The site on this Paracoccaceae monooxygenase poses a problem of mixed chemistry. Its largely helical surface sets nonpolar side chains beside lysine, arginine and aspartate, so a binder must cover the former without stripping water from charges it cannot partner. The binder here is an antibody Fv. All structures and binding outcomes below are computed, and none is measured.

Target sequence: MNSPHFAGVLAKPVKAFVYAEMQVSVPFENAPWRDRNPVLKTQPGLLAKTWLSGLRTNTLGGFYAFDSVETAWAYALDVVPKTAIAVQAAPYTRVFNASQSEEANRYSNSPYFD

Starting design: VH: QVQLQESGPGLVKPSETLSLTCTVSGGSVSSRLYFWGWIRQPPGKGLEWIGSIVYRLPPDYNPSLKSRVTISVDTSKNQFSLKMNSMTAADTAVYYCARQQFLVQEGGEFRYYNVFAYWGQGTLVTVSS VL: QSALTQPPSVSGAPGQRVAISCTGSSADIGGGNSFHWYQQLPRTAPKLLIYGGSNRPSGVPDRFSGSQSGTSASLVITGLQPEDEADYFCQSYDIFTFISVFGTGTKVTVL

Computed backbone of the complex, before any changes:
């Protein structure tokens, strides 16, 4: 990838986002992204995950782009709670419509809309 | 203290469906702190995980068995159940139910040890013509 | 689903040390990066013996110890006793796929 070019291209138009975090005290250098990312490649409808590490909040999570509202809700309702149980952490989850905000996000140069 | 007890037929004909239940006492199948699992052991052989369920979430299944297994919860009887279609002689085994739960290591970096801590006594299922 | 590989049997005299290996591939191990061990006495259900590679639940004697590195784990029994004659199974759990995999099992014989 050449300098200063941002190449955050999604394979399909984004239709929904999920924000999800777990209440865990794991520094990102110990975060299990190497094990998690291959599993995420098989997650239905998932276009991209941006990993997030909370500053002073003891949280680890992500911002997820999905190709449909249905696949976003399936992740939020089925996968996130099960992961939270498996690691015994309190989750926080929100699901967002992406299509209705497309014009605003293009205006603000969001990479998810090109 | 939680206790688990398997029940169901000891004999199943080839091609038929096995149906087993696990009755839970000293705890609740609707507790979303635990996974409720089924494991089997052919005579003289090793353990094979069949699947696990958390109340009101989709079950997880062993990929090699997934096409013919269904696990469900009945909160009114405090039970969870296994159905396995298309039984063959290779499915002859002792079937165990178990509670899968979190264990904590004080001072550890990761605290997500999910283990089968409590087991039923097992029930032998024979598949015979 | 595959199984984690264990030797079929090991043996030792009373008071001796025996070790049991458990090996899987990266695909078999998955996420979570931990091995657990179960003891199964004859005609009984398995009982948790070691978790998280090296931790003993309350009531498990300290002659049982475990270790792990990469895709492998080891269970060691020191001061072998007649009551240790049993089958021993390792297990891994993937916290991201929620899949459990057991080992092939090892019979410990006390001579």
């Amino acid at each position: 990838m050449n300098s200063p070019h941002f190449a955050g291209v999604l394979a399909k138009p984004v239709k929904a986002f999920v924000y999800a975090e777990m209440q865990v005290s794991v520094p990102f250098e110990n975060a299990p992204w190497r094990d998690r990312n291959p599993v995420l490649k098989t997650q239905p409808g998932l276009l991209a995950k941006t990993w997030l590490s909370g500053l002073r909040t003891n949280t680890l999570g992500g911002f997820y782009a999905f190709d449909s509202v249905e696949t976003a809700w399936a992740y939020a309702l089925d996968v996130v709670p099960k992961t939270a149980i498996a690691v015994q952490a309190a989750p926080y989850t929100r699901v967002f419509n992406a299509s209705q905000s497309e014009e605003a996000n293009r205006y603000s140069n969001s990479p998810y809309f090109d | 203290q939680v206790q688990l007890q398997e029940s169901g037929p000891g004999l199943v004909k080839p091609s038929e469906t096995l149906s087993l239940t696990c009755t839970v006492s000293g705890g609740s199948v609707s507790s979303r702190l635990y996974f409720w699992g089924w494991i089997r052991q052919p005579p003289g052989k090793g353990l094979e995980w069949i699947g696990s369920i958390v109340y009101r979430l989709p079950p997880d299944y062993n990929p090699s068995l997934k096409s013919r297994v269904t696990i469900s919860v009945d909160t009114s009887k405090n039970q969870f159940s296994l159905k396995m279609n298309s039984m063959t002689a290779a499915d002859t085994a002792v079937y165990y139910c178990a509670r899968q739960q979190f264990l904590v290591q004080e001072g550890g970096e990761f605290r997500y040890y999910n283990v089968f801590a409590y087991w039923g006594q097992g029930t032998l299922v024979t598949v015979s013509s | 689903q595959s199984a984690l590989t264990q030797p079929p049997s090991v043996s030792g005299a009373p008071g001796q040390r025996v070790a049991i290996s458990c090996t899987g591939s990266s695909a078999d191990i998955g996420g979570g990066n931990s091995f657990h061990w179960y003891q199964q006495l004859p005609r009984t259900a398995p009982k948790l013996l070691i978790y998280g590679g090296s931790n003993r639940p309350s009531g498990v004697p300290d002659r049982f110890s475990g270790s792990q590195s990469g895709t492998s784990a080891s269970l060691v029994i020191t001061g072998l006793q007649p009551e240790d004659e049993a089958d021993y199974f390792c297990q891994s759990y993937d916290i991201f796929t929620f899949i459990s995999v057991f080992g092939t099992g090892t019979k410990v014989t006390v001579l």

The prefixes H: and L: mark the binder's heavy and light chains, and unprefixed residues belong to the target. Numbering is sequential along each chain.

## Trial 1: H:Tyr113

Threonine goes in place of H:Tyr113, a CDR-H3 residue with no persistent target contact. The model predicts a stronger interface than at the start, and this design becomes the running best. Threonine makes no lasting contact either, so the contacts do not explain the gain.

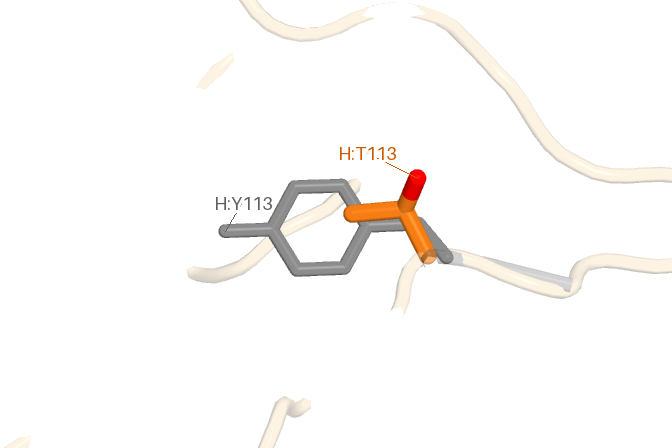
Threonine in place of H:Tyr113, with the old side chain gray and the new orange; target residues, blue in close-ups, are too distant to appear. These views use one predicted model apiece and draw its polar contacts as dashes; the description keeps to bonds found in a majority of the models.

## Trial 2: L:Phe96

Glutamate goes in place of L:Phe96, whose ring extends from CDR-L3 against Pro32, Asp35, Arg36 and Val39. The calculations indicate that this strongly disfavors complex formation, and the running best stands.

Glutamate forms a salt bridge with Arg36 and meets Val39 and Leu40, but leaves Pro32 and Asp35. L:Thr97 loses Val39, although CDR-H3 gains contacts with Arg36 and Ala86. A charge pair probably cannot repay the loss of broad aromatic packing.

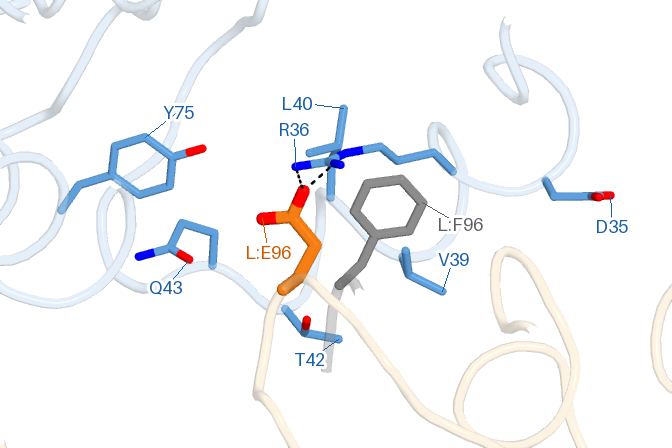
Glutamate in place of L:Phe96, near Asp35, Arg36, Val39 and Leu40.

## Trial 3: CDR-H1 and CDR-H2

This trial puts glutamine in place of H:Arg32, asparagine in place of H:Leu33 and alanine in place of H:Val54. All the original residues graze Ile85; the arginine also brushes Pro81, and the leucine Gln88. Put simply, the binder is predicted to stick more tightly, and all three replacements are carried forward.

H:Asn33 now rests against Gln88, while the other two remain peripheral. An amide may suit this polar neighbor better than leucine does, but its contribution is not isolated.

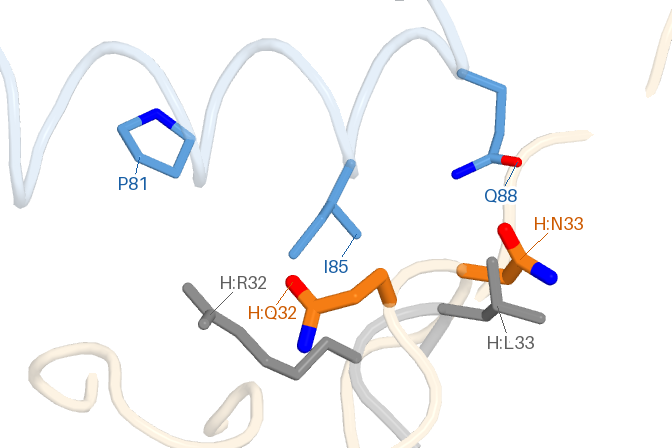
Asparagine in place of H:Leu33 and glutamine in place of H:Arg32, with Pro81, Ile85 and Gln88.

## Trial 4: CDR-H2 and CDR-L1

Serine goes in place of H:Pro58, asparagine in place of L:Asp28 and valine in place of L:Gly32. Only the proline has steady contacts, lying against Asp78 and Lys82 with a backbone hydrogen bond to the lysine. The predicted effect is favorable for binding, and all three join the running best.

Serine hydrogen-bonds to Asp78 and Lys82 through both backbone and side chain, offering amide and hydroxyl donors that proline lacks. L:Val32 reaches Pro32 and L:Tyr93 meets Ala86, while L:Asn28 stays unengaged. Either the hydrogen bonds or the added packing could underlie the gain.

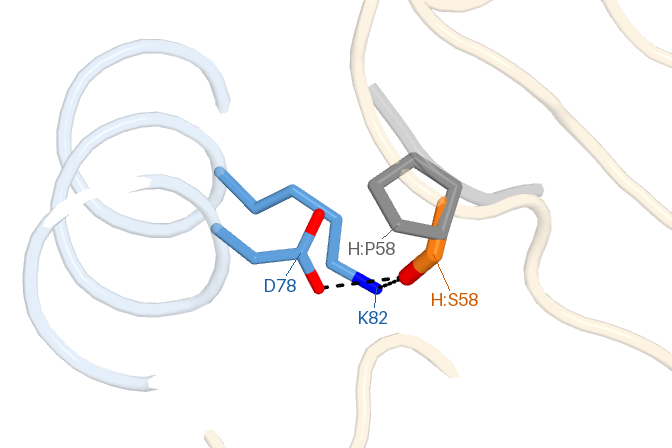
Serine in place of H:Pro58, with Asp78 and Lys82.

## Trial 5: CDR-H3

The replacements are leucine in place of H:Phe102, valine in place of H:Phe110 and isoleucine in place of H:Asn114. The originals respectively cover Val87 and Gln88, skim Asn30, and hydrogen-bond to the Ala86 backbone. The model predicts a weaker interface, so none is kept.

Leucine retains only Gln88, valine has no stable partner, and isoleucine touches Ala86 without the hydrogen bond. The H:Asn33 backbone gains a bond to Gln88, but L:Tyr93 and L:Ile95 lose their packing. These scattered losses plausibly add up.

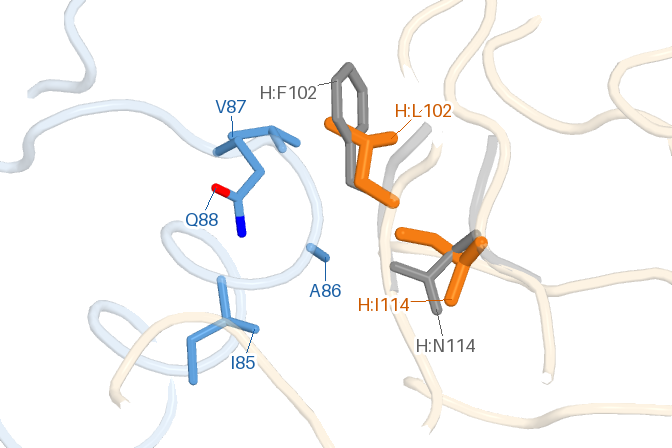
Leucine in place of H:Phe102 and isoleucine in place of H:Asn114, beside Ile85 through Gln88.

## Trial 6: CDR-H1 and CDR-L3

Leucine goes in place of H:Phe35, which spans Lys82, Ile85 and Ala86. With it come valine in place of L:Ile95, which touches Val87, and aspartate in place of L:Phe96, on the patch around Arg36. By calculation, complex formation is heavily disfavored, and the set is dropped.

Leucine keeps only Ile85, while valine contacts Ala86 and Val87. Aspartate, like glutamate earlier, pairs with Arg36 but abandons Pro32 and Asp35. Removing both rings is the likely cost.

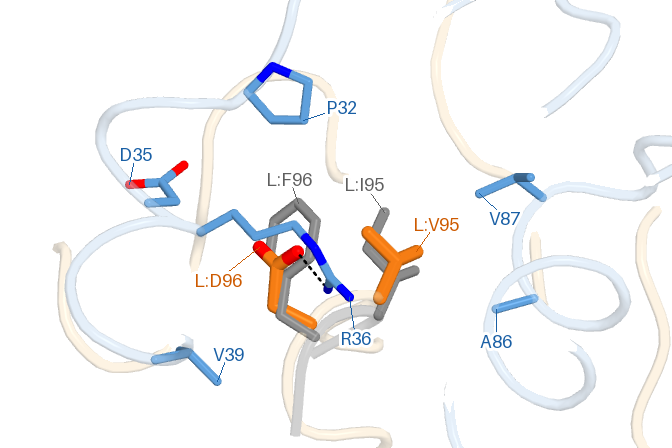
Aspartate in place of L:Phe96 and valine in place of L:Ile95, with Arg36, Val39, Ala86 and Val87.

## Trial 7: CDR-H3 and CDR-L3

Arginine goes in place of H:Asn114, the Ala86 partner; glycine in place of L:Ile95, beside Val87; and methionine in place of L:Phe98, which lies on Lys82 and Thr83. This binder is expected to stick far less tightly than the running best, which is retained.

Arginine bonds to the Ile85 backbone instead, glycine gives up Val87, and methionine trades Thr83 for Ala86. H:Phe35 also loses Ala86. Together these shifts suggest a poorer fit along the helix.

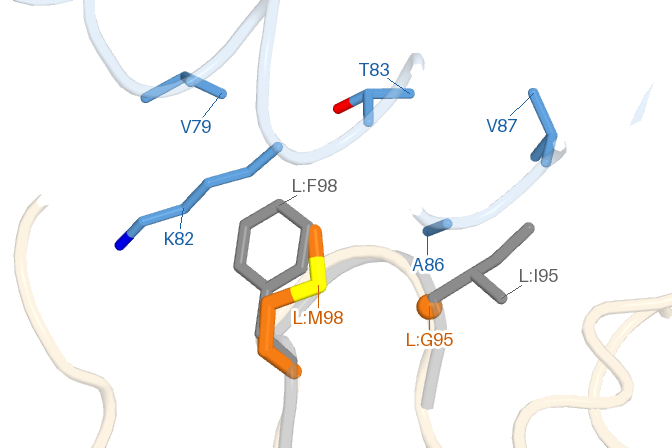
Methionine in place of L:Phe98 and glycine in place of L:Ile95, with Lys82, Thr83, Ala86 and Val87.

## Trial 8: H:Phe35

Tyrosine in place of H:Phe35 adds a hydroxyl to the ring covering Lys82, Ile85 and Ala86. The computed effect is unfavorable for binding, and phenylalanine stays.

Tyrosine hydrogen-bonds to the Lys82 backbone and L:Phe98 gains Val79, but the new ring loses Ala86. The bond may not offset that loss and the cost of dehydrating a hydroxyl.

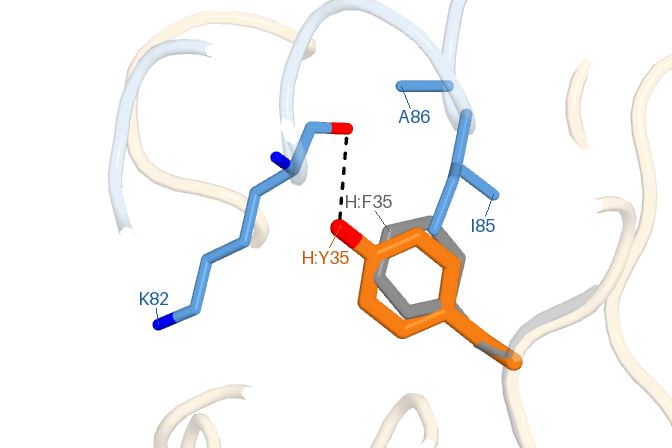
Tyrosine in place of H:Phe35, with Lys82, Ile85 and Ala86.

## Trial 9: Three aromatic positions

Tryptophan goes in place of H:Phe35, arginine in place of L:Tyr93 and asparagine in place of L:Phe96. The first two original rings share Ala86, and the third covers the Arg36 patch. The model predicts a much weaker interface, leaving the running best unchanged.

No reliable binding geometry emerges, so contacts cannot supply a reason. Crowding by tryptophan and lost aromatic packing are only possibilities.

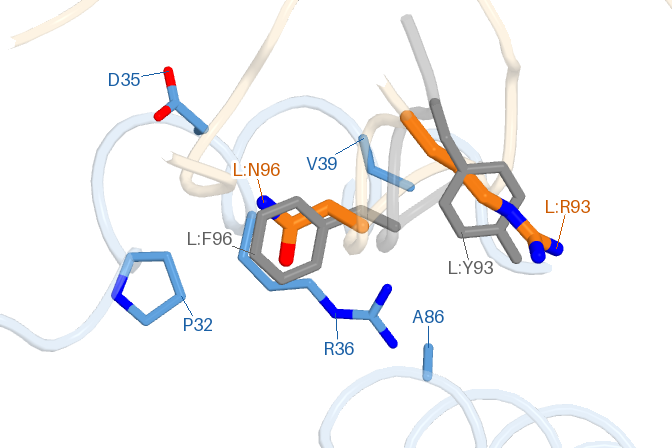
Asparagine in place of L:Phe96 and arginine in place of L:Tyr93, with Pro32, Arg36, Val39 and Ala86.

## Trial 10: Three loops

Leucine returns in place of H:Asn33, beside Gln88. Aspartate goes in place of H:Asn114, bonded to Ala86, and tyrosine in place of L:Phe96, on the Arg36 patch. The calculations indicate that the combination greatly disfavors complex formation, and it is discarded.

Leucine merely brushes Ile85 and Gln88, while tyrosine loses Asp35 and bonds through its backbone to Arg36. Aspartate touches Ala86 without the hydrogen bond, presumably because a carboxylate cannot donate to a backbone carbonyl. Any of these changes may contribute.

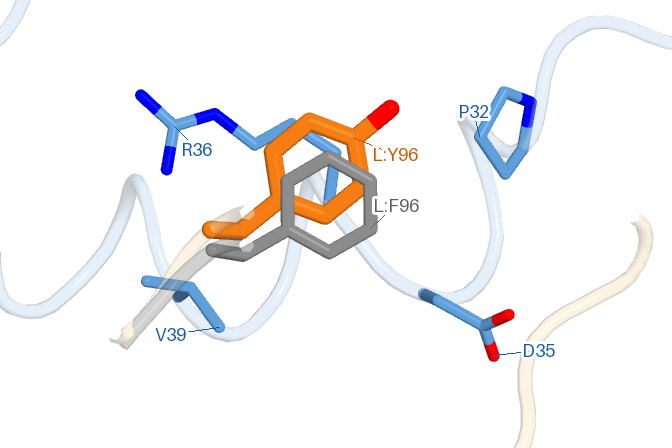
Tyrosine in place of L:Phe96, with Pro32, Asp35, Arg36 and Val39.

## Trial 11: CDR-H2 and CDR-L3

Tryptophan goes in place of H:Ala54 and aspartate in place of H:Pro59, which lightly touch Ile85 and Lys82 respectively. Phenylalanine goes in place of L:Thr97, which sits against Val39. The binder is predicted to hold much less tightly, and the running best stands.

The model cannot place this complex with confidence. The large rings may lack room, but no contacts are available to confirm that.

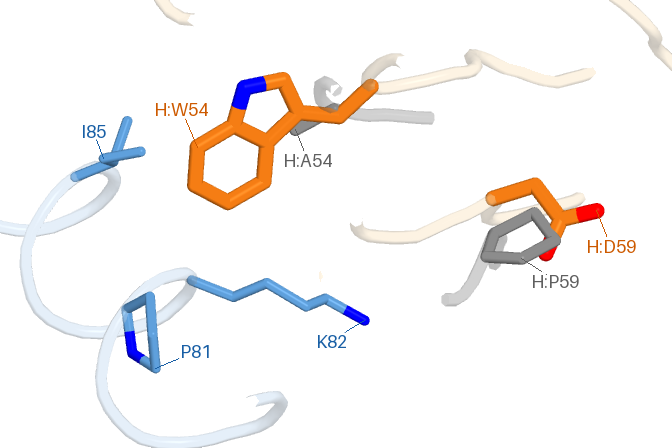
Tryptophan in place of H:Ala54 and aspartate in place of H:Pro59, with Pro81, Lys82 and Ile85.

## Trial 12: H:Phe35 revisited

Leucine in place of H:Phe35, the ring over Lys82, Ile85 and Ala86, now appears alone. The modelled effect is unfavorable for binding, and it is not retained.

Again leucine reaches only Ile85, suggesting that spanning this surface takes a flat ring. The penalty is smaller than in trial 6, implicating the light-chain replacements there as well.

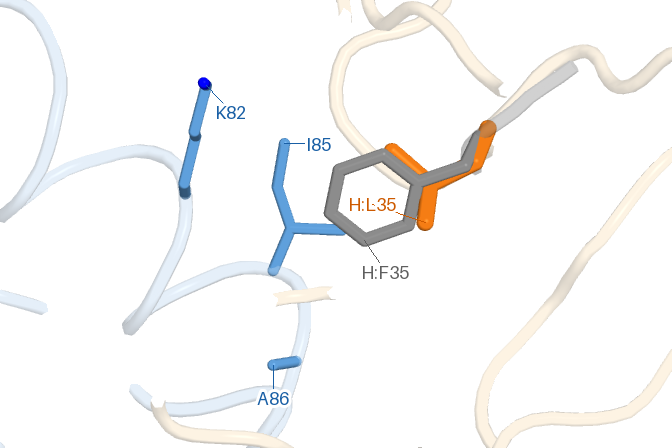
Leucine in place of H:Phe35, with Lys82, Ile85 and Ala86.

## Trial 13: L:Phe96 revisited

The sole replacement is tyrosine in place of L:Phe96, which contacts Pro32, Asp35, Arg36 and Val39. According to the model, the interface weakens, so phenylalanine remains.

Tyrosine meets the same residues, so contacts do not explain the decline, though burying its hydroxyl may be costly. The larger loss in trial 10 probably also involves its heavy-chain replacements.

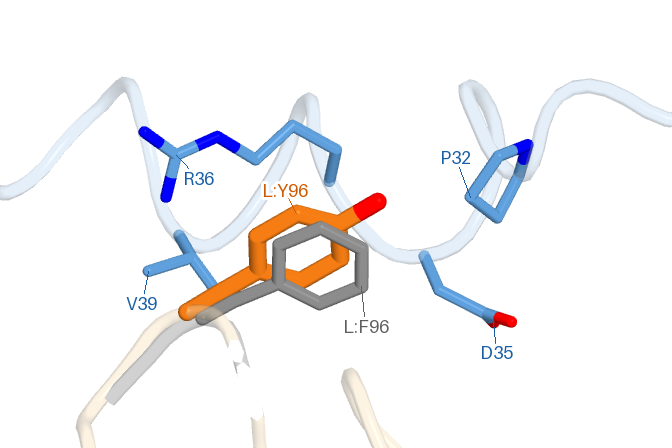
Tyrosine in place of L:Phe96, beside Pro32, Asp35, Arg36 and Val39.

## Trial 14: H:Phe102

Tyrosine goes in place of H:Phe102, which rests on Val87 and Gln88. The calculations indicate a roughly neutral effect on complex formation, and the running best is unchanged. Tyrosine preserves these contacts, and its hydroxyl may remain solvated at the helix end.

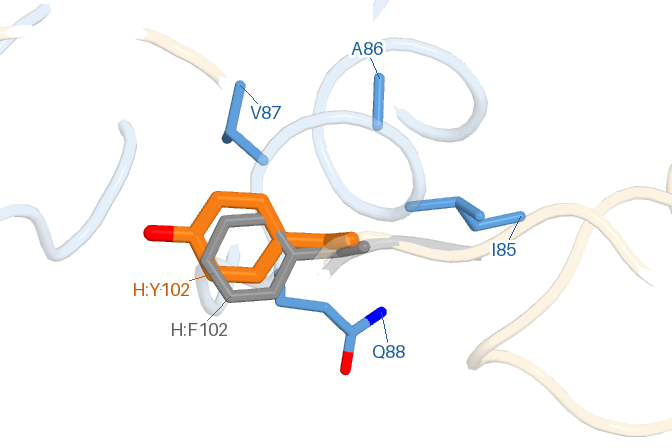
Tyrosine in place of H:Phe102, beside Ile85 through Gln88.

## What the predictions favor

The overall best design combines the replacements of trials 1, 3 and 4. It is predicted to bind far better than the start, with a confidently modelled interface.

Final design: VH: QVQLQESGPGLVKPSETLSLTCTVSGGSVSSQNYFWGWIRQPPGKGLEWIGSIAYRLSPDYNPSLKSRVTISVDTSKNQFSLKMNSMTAADTAVYYCARQQFLVQEGGEFRYTNVFAYWGQGTLVTVSS VL: QSALTQPPSVSGAPGQRVAISCTGSSANIGGVNSFHWYQQLPRTAPKLLIYGGSNRPSGVPDRFSGSQSGTSASLVITGLQPEDEADYFCQSYDIFTFISVFGTGTKVTVL

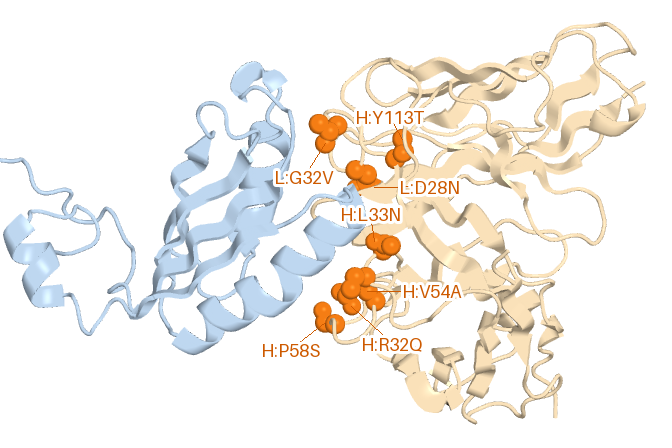
The final complex, with the target pale blue, the binder pale orange and side chains that differ from the start as orange spheres.

The predictions most clearly favor two phenylalanines: H:Phe35 across Lys82, Ile85 and Ala86, and L:Phe96 across Pro32, Asp35, Arg36 and Val39. Even tyrosine fares worse at these positions, whereas it is tolerated in place of H:Phe102.

Around these rings, the favored design uses compact polar residues: H:Ser58 at Asp78 and Lys82, H:Asn33 at Gln88, and H:Asn114 at the Ala86 backbone. L:Val32, L:Tyr93, L:Ile95 and L:Phe98 add packing. Support for these comes only from grouped replacements, and the salt bridge from H:Asp60 to Lys82 is untested. H:Thr113 is favored over tyrosine without steady target contact.

The predictions argue against trading the two central phenylalanines for a salt bridge, an extra hydrogen bond or a smaller side chain. More tentatively, they discourage removing the Ala86 hydrogen bond or adding bulk at H:Ala54 and L:Thr97.